The target was the Surface-adhesin protein E-like domain-containing protein from Brevundimonas.

Target sequence: MTFATAALAILIGGLAPAGAAPSQDVEMLSSGAPAEWRRFSESDSSTYLVDMASIVRNGDDASIRVARVSKRLAPGEYRHTVDQFGARCRAGETRVETSSDVADDGVTADTFAADEPWTPAPVNSLDDAVREMACGETEPSRQSFDSIRAWIDAGRP

Starting binder sequence: MKKKDEDFTPEEREENRKILKVLEKELKELQEKAKTSKISKEQKEVLKAILEEFYAETGSKDRKKAAHKYIRVLQKMPLP

This is the structural model for those sequences.
Amino acid sequence: MTFATAALAILIGGLAPAGAAPSQDVEMLSSGAPAEWRRFSESDSSTYLVDMASIVRNGDDASIRVARVSKRLAPGEYRHTVDQFGARCRAGETRVETSSDVADDGVTADTFAADEPWTPAPVNSLDDAVREMACGETEPSRQSFDSIRAWIDAGRP
Amino acid sequence: MKKKDEDFTPEEREENRKILKVLEKELKELQEKAKTSKISKEQKEVLKAILEEFYAETGSKDRKKAAHKYIRVLQKMPLP
């Protein structure tokens, strides 16, 4: 993961050390739209948000990012997880494709492949709610935030 | 390709250590809740095996993967 920093050198690759490679810039721009985090669920220990700006649709396939934020963070702690979910909309299947652990600064992330198979999303599960949102069947009515830090600082609305 | 702990900078190793301590604490809390929850015997055996994987792994990334697998099993159960 942290040799994503070496990939950062690759991010400046056409320019690193001579500058950023155009493909790296294009990838960042195509995936770098401001986040639109909205709370949609919670457990006893965590609150879950989806990034509505992260939804990608390709036929029956969809993807979306989901954050899990502990209810027990101290002031000034912004750690959370971000899971990139894939969804098969007609088949009703989901999997986590990548997981990221985001540090207390709310920005520094360690991302790794989750290596999950596709499985049916059980009725009334978190996965089923994620599939519904990724596939355009529902959306949270709550306010959007452009970062998890901003959402925490606003009082977790 | 797997990254090993020696491929991380000191700052990255420290952040990994903090994350793993938090995940380990969370796993212990979830394990205690699972003892009193109405979950199937099969689900309990899966969770136990994943927890054993977590403590058996030596690399920080593999330990994080195991912790996330544990949480994923719970996320597939009906919402409260």

Every structure and binding outcome described here was predicted by computation rather than measured.

In round 1, the binder mutation Ile19→Asn left predicted affinity essentially unchanged. Ile19, in helix 1, rested against the target's Asp101, and asparagine did the same, suggesting that this contact did not require a hydrophobic side chain. The starting sequence remained the working design.

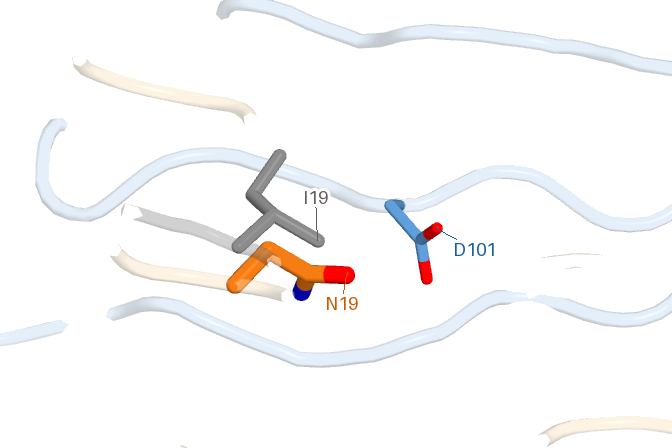
Ile19→Asn beside target Asp101, with the old side chain in gray, the new one in orange and target residues in blue. Here and below, any dashes link polar atoms that lie close in one sampled model; some don't hold up in repeat predictions, and the text doesn't count them.

Round 2 tested Arg72→Asn + Gln75→Arg in helix 3, and predicted affinity fell sharply. The binder's Arg72 had lain against target Phe85, Val96 and Glu116, forming salt bridges with Glu116 and Asp127. Gln75 had hydrogen-bonded to target Tyr48 and met Leu126 through both packing and a backbone hydrogen bond. The variant could not be placed reliably, and the two mutations' effects could not be separated.

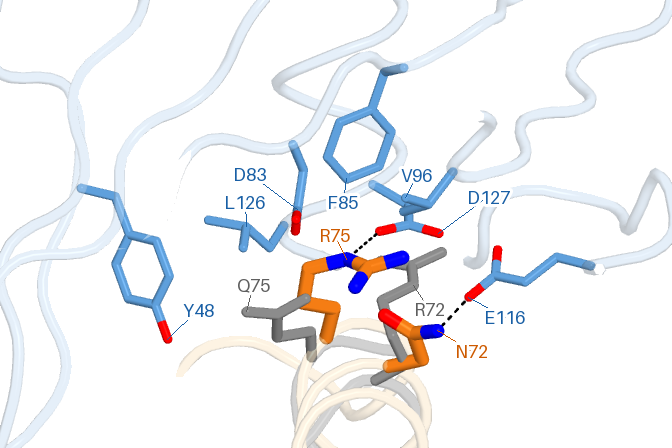
Arg72→Asn + Gln75→Arg, shown with target Tyr48, Phe85, Val96, Glu116, Leu126 and Asp127.

With His68→Lys + Lys76→Met in round 3, the binder was much less likely to bind, by the model. In helix 3, His68 had contacted target Thr81 and Phe112 and hydrogen-bonded to Asp101. Lysine kept Phe112 and bonded to Ser99 and Asp101, but lost Thr81. Methionine could not reproduce Lys76's hydrogen bond to target Thr119 and only grazed Pro122. Binder residues Ile19, Lys64 and Lys65 also lost contacts, suggesting a wider loosening.

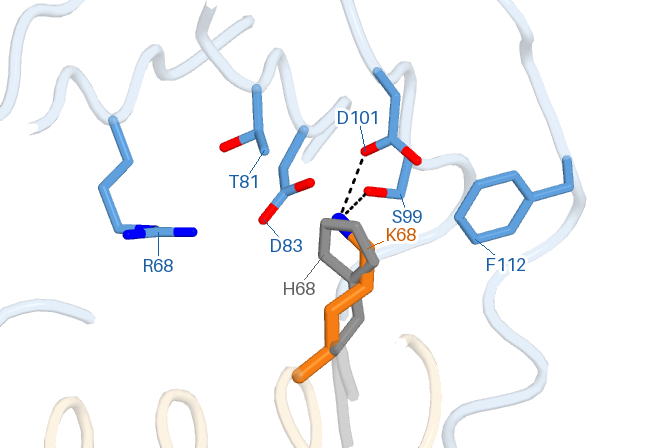
His68→Lys near target Thr81, Ser99, Asp101 and Phe112.

Gln75→Lys alone, in round 4, was predicted to diminish binding severely, and no dependable complex emerged. Glutamine's neutral amide can both donate and accept hydrogen bonds, whereas lysine is a charged donor. The site beside target Tyr48 and Leu126 therefore appeared to suit the amide, consistent with the earlier arginine variant.

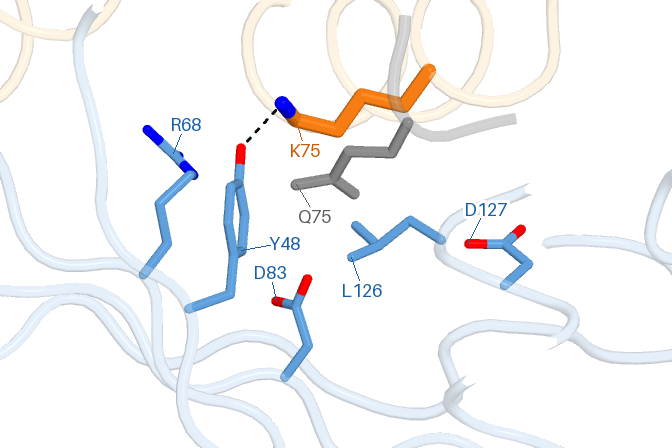
Gln75→Lys beside target Tyr48 and Leu126.

Round 5 combined Glu26→Lys + Arg72→Gln and produced a large decrease in predicted affinity. Glu26, in helix 1, had formed a salt bridge with the target's Arg68, so lysine put a positive charge where a negative one had paired. Glutamine removed the charge that had engaged target Glu116 and Asp127. Either could have contributed, but the binding mode was too uncertain to interpret.

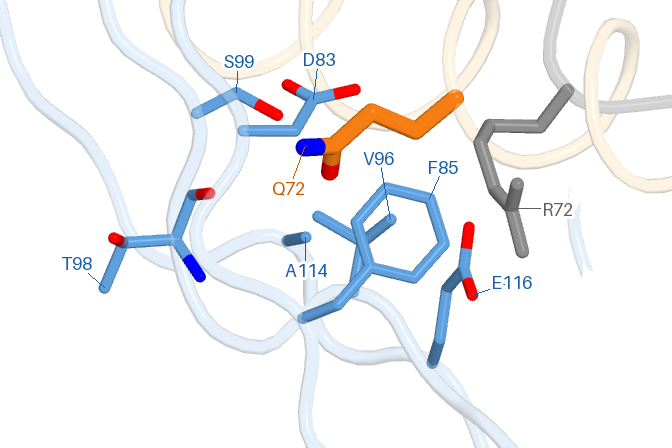
Arg72→Gln near target Phe85, Val96 and Glu116, with the variant overlaid on the earlier design's pose.

The round 6 variant, Arg72→His + Lys76→Tyr, was predicted to bind far more weakly and again lacked a reliable placement. Histidine is shorter than arginine and mostly neutral, while tyrosine replaced a flexible amine with a bulky ring. Losing both positive charges near target Glu116 and Asp127 was a plausible cause.

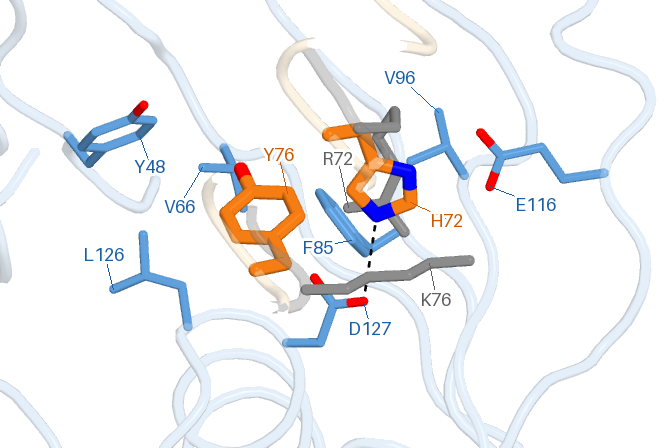
Arg72→His + Lys76→Tyr, shown with target Phe85, Val96, Glu116 and Asp127.

In round 7, Glu26→Gln + Leu79→Gln decreased predicted affinity. The neutral Gln26 lost the salt bridge to target Arg68 and only brushed that region. In the binder's terminal loop, Gln79 preserved both leucine's backbone hydrogen bond to target Asn124 and its contact with Ser125. The lost charge pair was the more evident explanation, although it was not isolated.

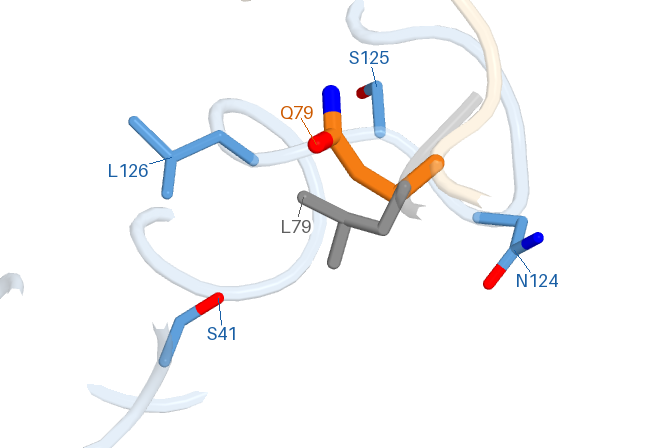
Leu79→Gln alongside target Asn124, Ser125 and Leu126.

Glu12→Lys + Met77→Phe, in round 8, made binding less likely, by the model. Position 12 in helix 1, previously without a stable partner, now touched target Asp110, and the binder's Lys18 gained a salt bridge to Asp104. Loop residue 77 remained marginal, near target Ser125. These contacts did not explain the decline.

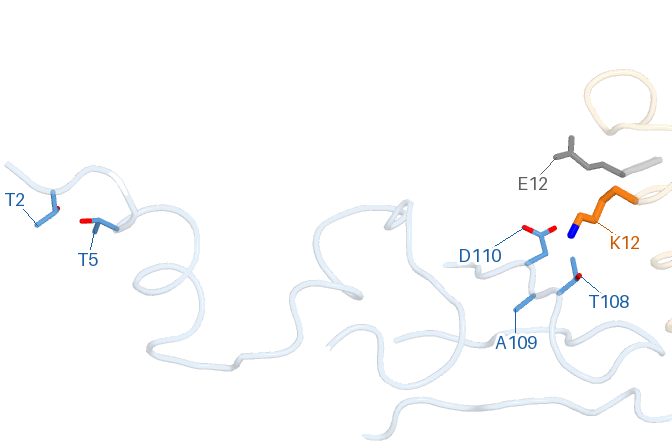
Glu12→Lys near target Thr108, Ala109 and Asp110.

Round 9 introduced Glu26→Asp, with no appreciable change in predicted affinity. The shorter carboxylate still formed the salt bridge to target Arg68, suggesting that charge mattered more than reach here. The mutation was not retained.

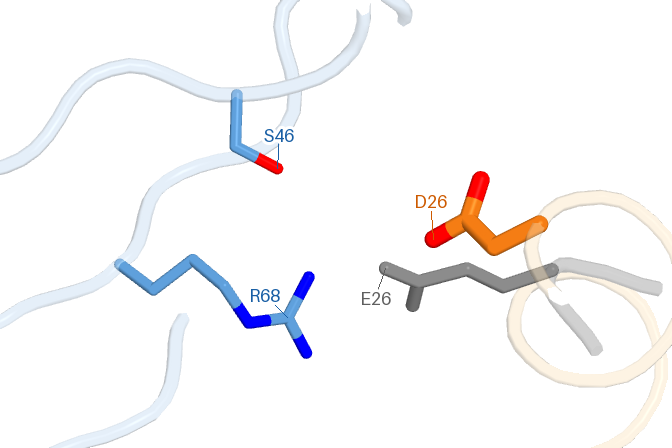
Glu26→Asp beside target Ser46 and Arg68.

Arg72→Tyr, tested alone in round 10, greatly decreased predicted affinity. Tyrosine lay against target Val96, Ala114 and Glu116 and hydrogen-bonded to Ser99, but lost Phe85 and the salt bridges to Glu116 and Asp127. The binder shifted, and its Glu29 lost a salt bridge to the target's own Arg72. Like the earlier replacements, this suggested that the site needed a long, positively charged side chain.

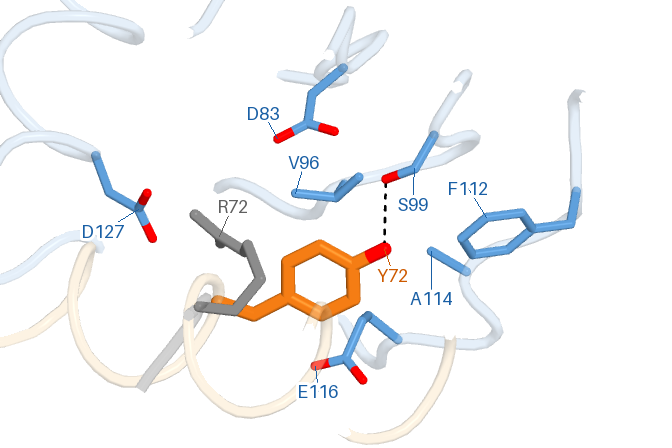
Arg72→Tyr among target Ser99, Val96, Ala114, Glu116 and Asp127.

In round 11, Lys64→Glu + Leu79→Asp was predicted to diminish binding. Lys64, in helix 3, had paired with target Asp110, whereas glutamate sat close to the similarly charged Asp101. Asp79 kept the backbone bond to target Asn124 but lost Ser125. The binder's Lys25 gained a contact while Ile19 and Lys76 lost packing. Repulsion from the acidic surface was a possible cause, and the working design stayed unchanged.

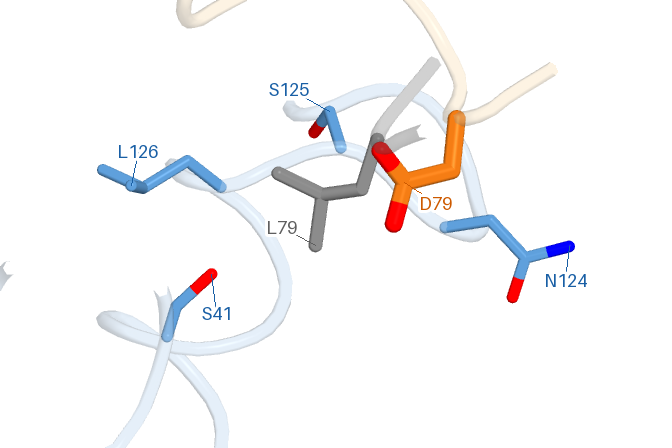
Leu79→Asp alongside target Asn124, Ser125 and Leu126.

Predicted affinity held roughly steady with Glu12→Arg + Glu26→Asp in round 12. Arg12 merely skimmed target Thr108, and Asp26 again maintained the salt bridge to target Arg68. Neither added a substantial interaction, and neither was kept.

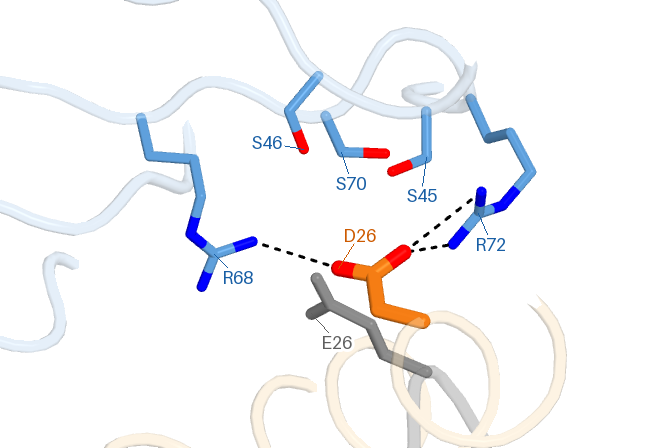
Glu26→Asp near target Ser45, Ser46 and Arg68.

Round 13 tested Phe8→Asn + Lys61→Glu, and predicted affinity increased. Loop position 8 had no stable target contact with either residue. In helix 3, Glu61 replaced a salt bridge to target Asp110 with a close approach of like charges, which would ordinarily be unfavorable. The contacts thus did not account for the gain. Both mutations entered the working design.

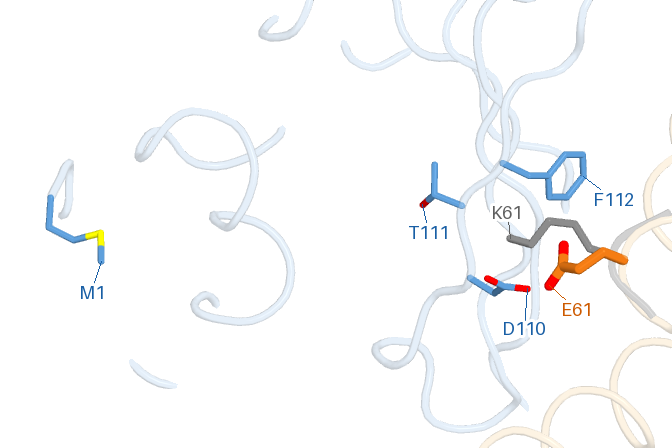
Lys61→Glu near target Asp110, Thr111 and Phe112.

With His68→Trp in round 14, the binder was predicted to bind about as tightly as the working design. Histidine had contacted target Thr81, Ser99, Asp101 and Phe112. Tryptophan gave up Thr81 and Asp101, but hydrogen-bonded to Asp83 and Ser99 and extended over Val96, Ala114 and Glu116. The site apparently accommodated a larger ring that could still donate a hydrogen bond. Histidine was retained.

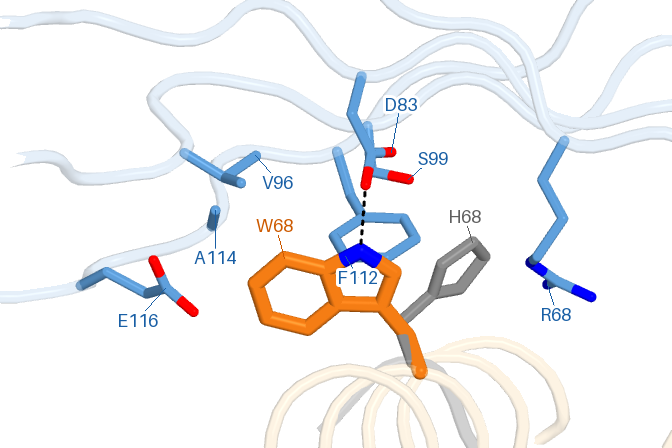
His68→Trp among target Asp83, Val96, Ser99, Phe112, Ala114 and Glu116.

His68→Phe + Lys76→Phe, in round 15, was predicted to diminish binding drastically, leaving no credible arrangement of the complex. Phenylalanine could supply neither His68's hydrogen bond to target Asp101 nor Lys76's to Thr119. Loss of polar groups fitted the other results at these positions, but neither mutation could be blamed individually.

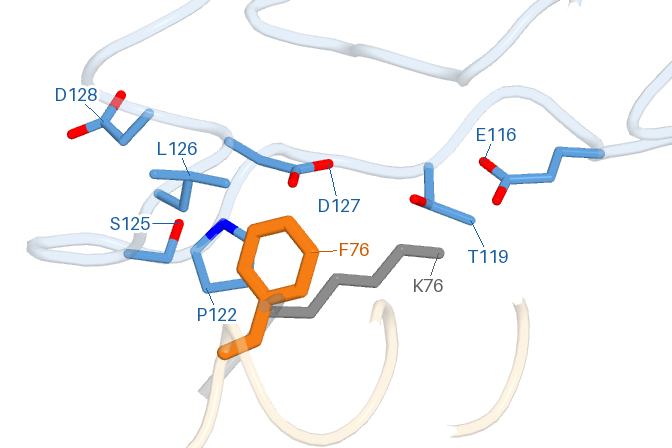
Lys76→Phe near target Thr119, Pro122 and Asp127, with the variant overlaid on the earlier design's pose.

In round 16, Lys48→Leu + Glu61→Lys was predicted to boost binding. Leu48, in helix 2, lightly touched target Ser43 and Ser45, where lysine had made no stable contact. The restored Lys61 regained its salt bridge to target Asp110, contacted Phe112 and hydrogen-bonded to the Thr111 backbone.

The binder also shifted: Glu45 in helix 2 engaged target Ser43 and Asp44, while Ile19, Val22 and Glu26 in helix 1 lost their contacts. Since the opposite mutation at position 61 had also accompanied a gain, the restored charge alone was not an established cause. This variant became the working design.

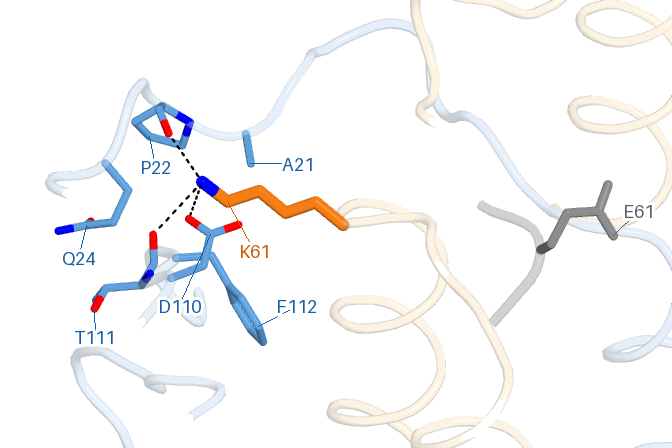
Glu61→Lys near target Asp110, Thr111 and Phe112, with the previous binder overlaid on the new pose.

Round 17 paired Glu52→Ser + Gln75→Tyr, and predicted affinity dropped steeply. Glu52, in helix 2, had hydrogen-bonded to target Ser45 and Ser46 and formed a salt bridge with Arg68; serine made only a hydrogen bond to Arg68. Tyr75 preserved the Leu126 contacts and also bonded to target Arg68, but touched Tyr48 without hydrogen-bonding to it. The binder moved, gaining contacts at Lys76 and Leu79 but losing those of Pro78. Either mutation's lost polar interactions could have been responsible.

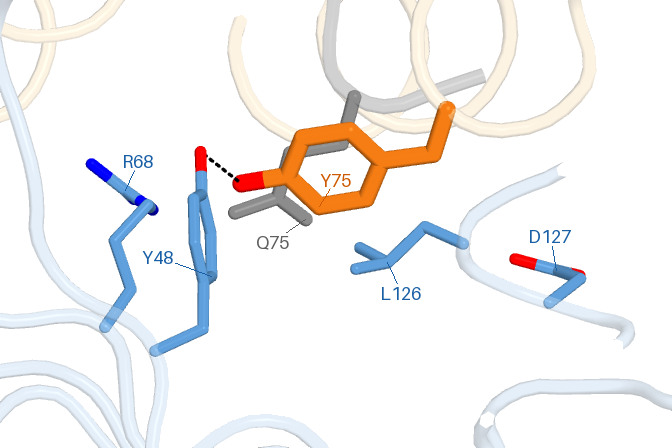
Gln75→Tyr among target Tyr48, Arg68, Leu126 and Asp127.

After Arg63→Asn in round 18, the binder was predicted to bind more tightly. Neither residue at this helix 3 position made a stable target contact, although the binder's placement changed. The effect was presumably indirect, and the mutation joined the working design.

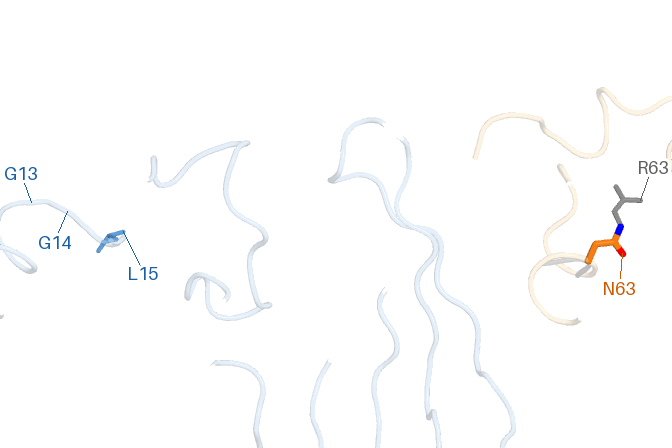
Arg63→Asn, shown with target Gly13, Gly14 and Leu15.

In round 19, Glu45→Tyr + Pro78→Tyr decreased predicted affinity. Glu45 had contacted target Ser43 and hydrogen-bonded to the Asp44 backbone, despite their like charges; tyrosine only grazed Asp44. Tyr78 exchanged proline's packing against target Pro122 and Asn124 for a backbone bond to Leu126. Binder residues Glu52 and Leu79 gained contacts, but the salt bridges of Lys41 and Glu52 disappeared, as did Tyr55's contact with target Thr81. These losses probably outweighed the gains, and neither mutation was kept.

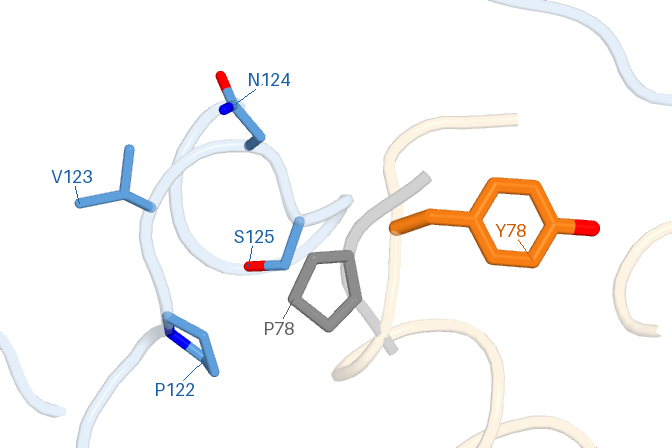
Pro78→Tyr beside target Pro122, Val123, Asn124 and Ser125.

The best design was therefore that of round 18, carrying Phe8→Asn + Lys48→Leu + Arg63→Asn relative to the start. It was predicted to bind far more tightly than the starting binder, with a confidently modelled interface, although none of these three residues made a substantial target contact.

Final binder sequence: MKKKDEDNTPEEREENRKILKVLEKELKELQEKAKTSKISKEQKEVLLAILEEFYAETGSKDNKKAAHKYIRVLQKMPLP

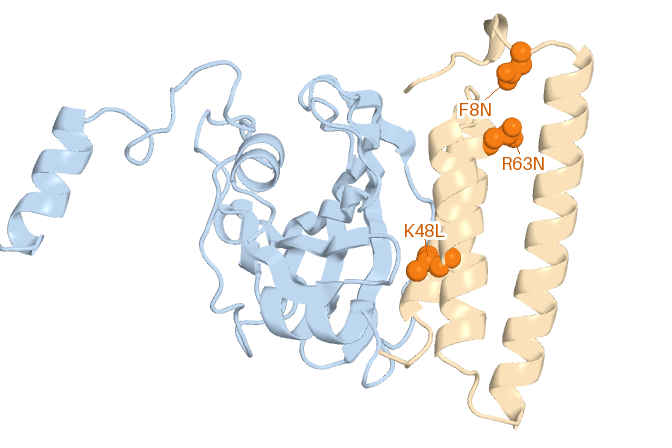
The final complex, with the target in pale blue, the binder in pale orange and side chains differing from the start as orange spheres.

Overall, the predictions favored an interface anchored by the binder's helix 3. The clearest preferences were arginine at 72, spanning target Phe85 and Val96 and pairing with Glu116 and Asp127, and glutamine at 75, beside target Tyr48 and Leu126. Position 68 suited a hydrogen-bonding ring, histidine or tryptophan, near target Asp83, Ser99 and Phe112. Lysines at 61, 64, 65 and 76 complemented target Asp110, Asp101, Asp115 and Glu116, respectively, although the evidence at 61 was mixed, 65 was untested, and 64 and 76 were changed only in pairs.

The modelled interface also favored a carboxylate facing target Arg68, supplied first by binder position 26 and later by Glu52. Lys41, Glu45 and Tyr55 in helix 2 gave further support, as did Pro78 and the backbone of residue 79 along the target loop from Pro122 to Asn124. The changes to avoid, by these predictions, were neutral replacements for the binder's Arg72 and a positive charge at 75. With less certainty, they included hydrophobic or aromatic residues at 76, an acid at 64, and removal of the carboxylate paired with target Arg68.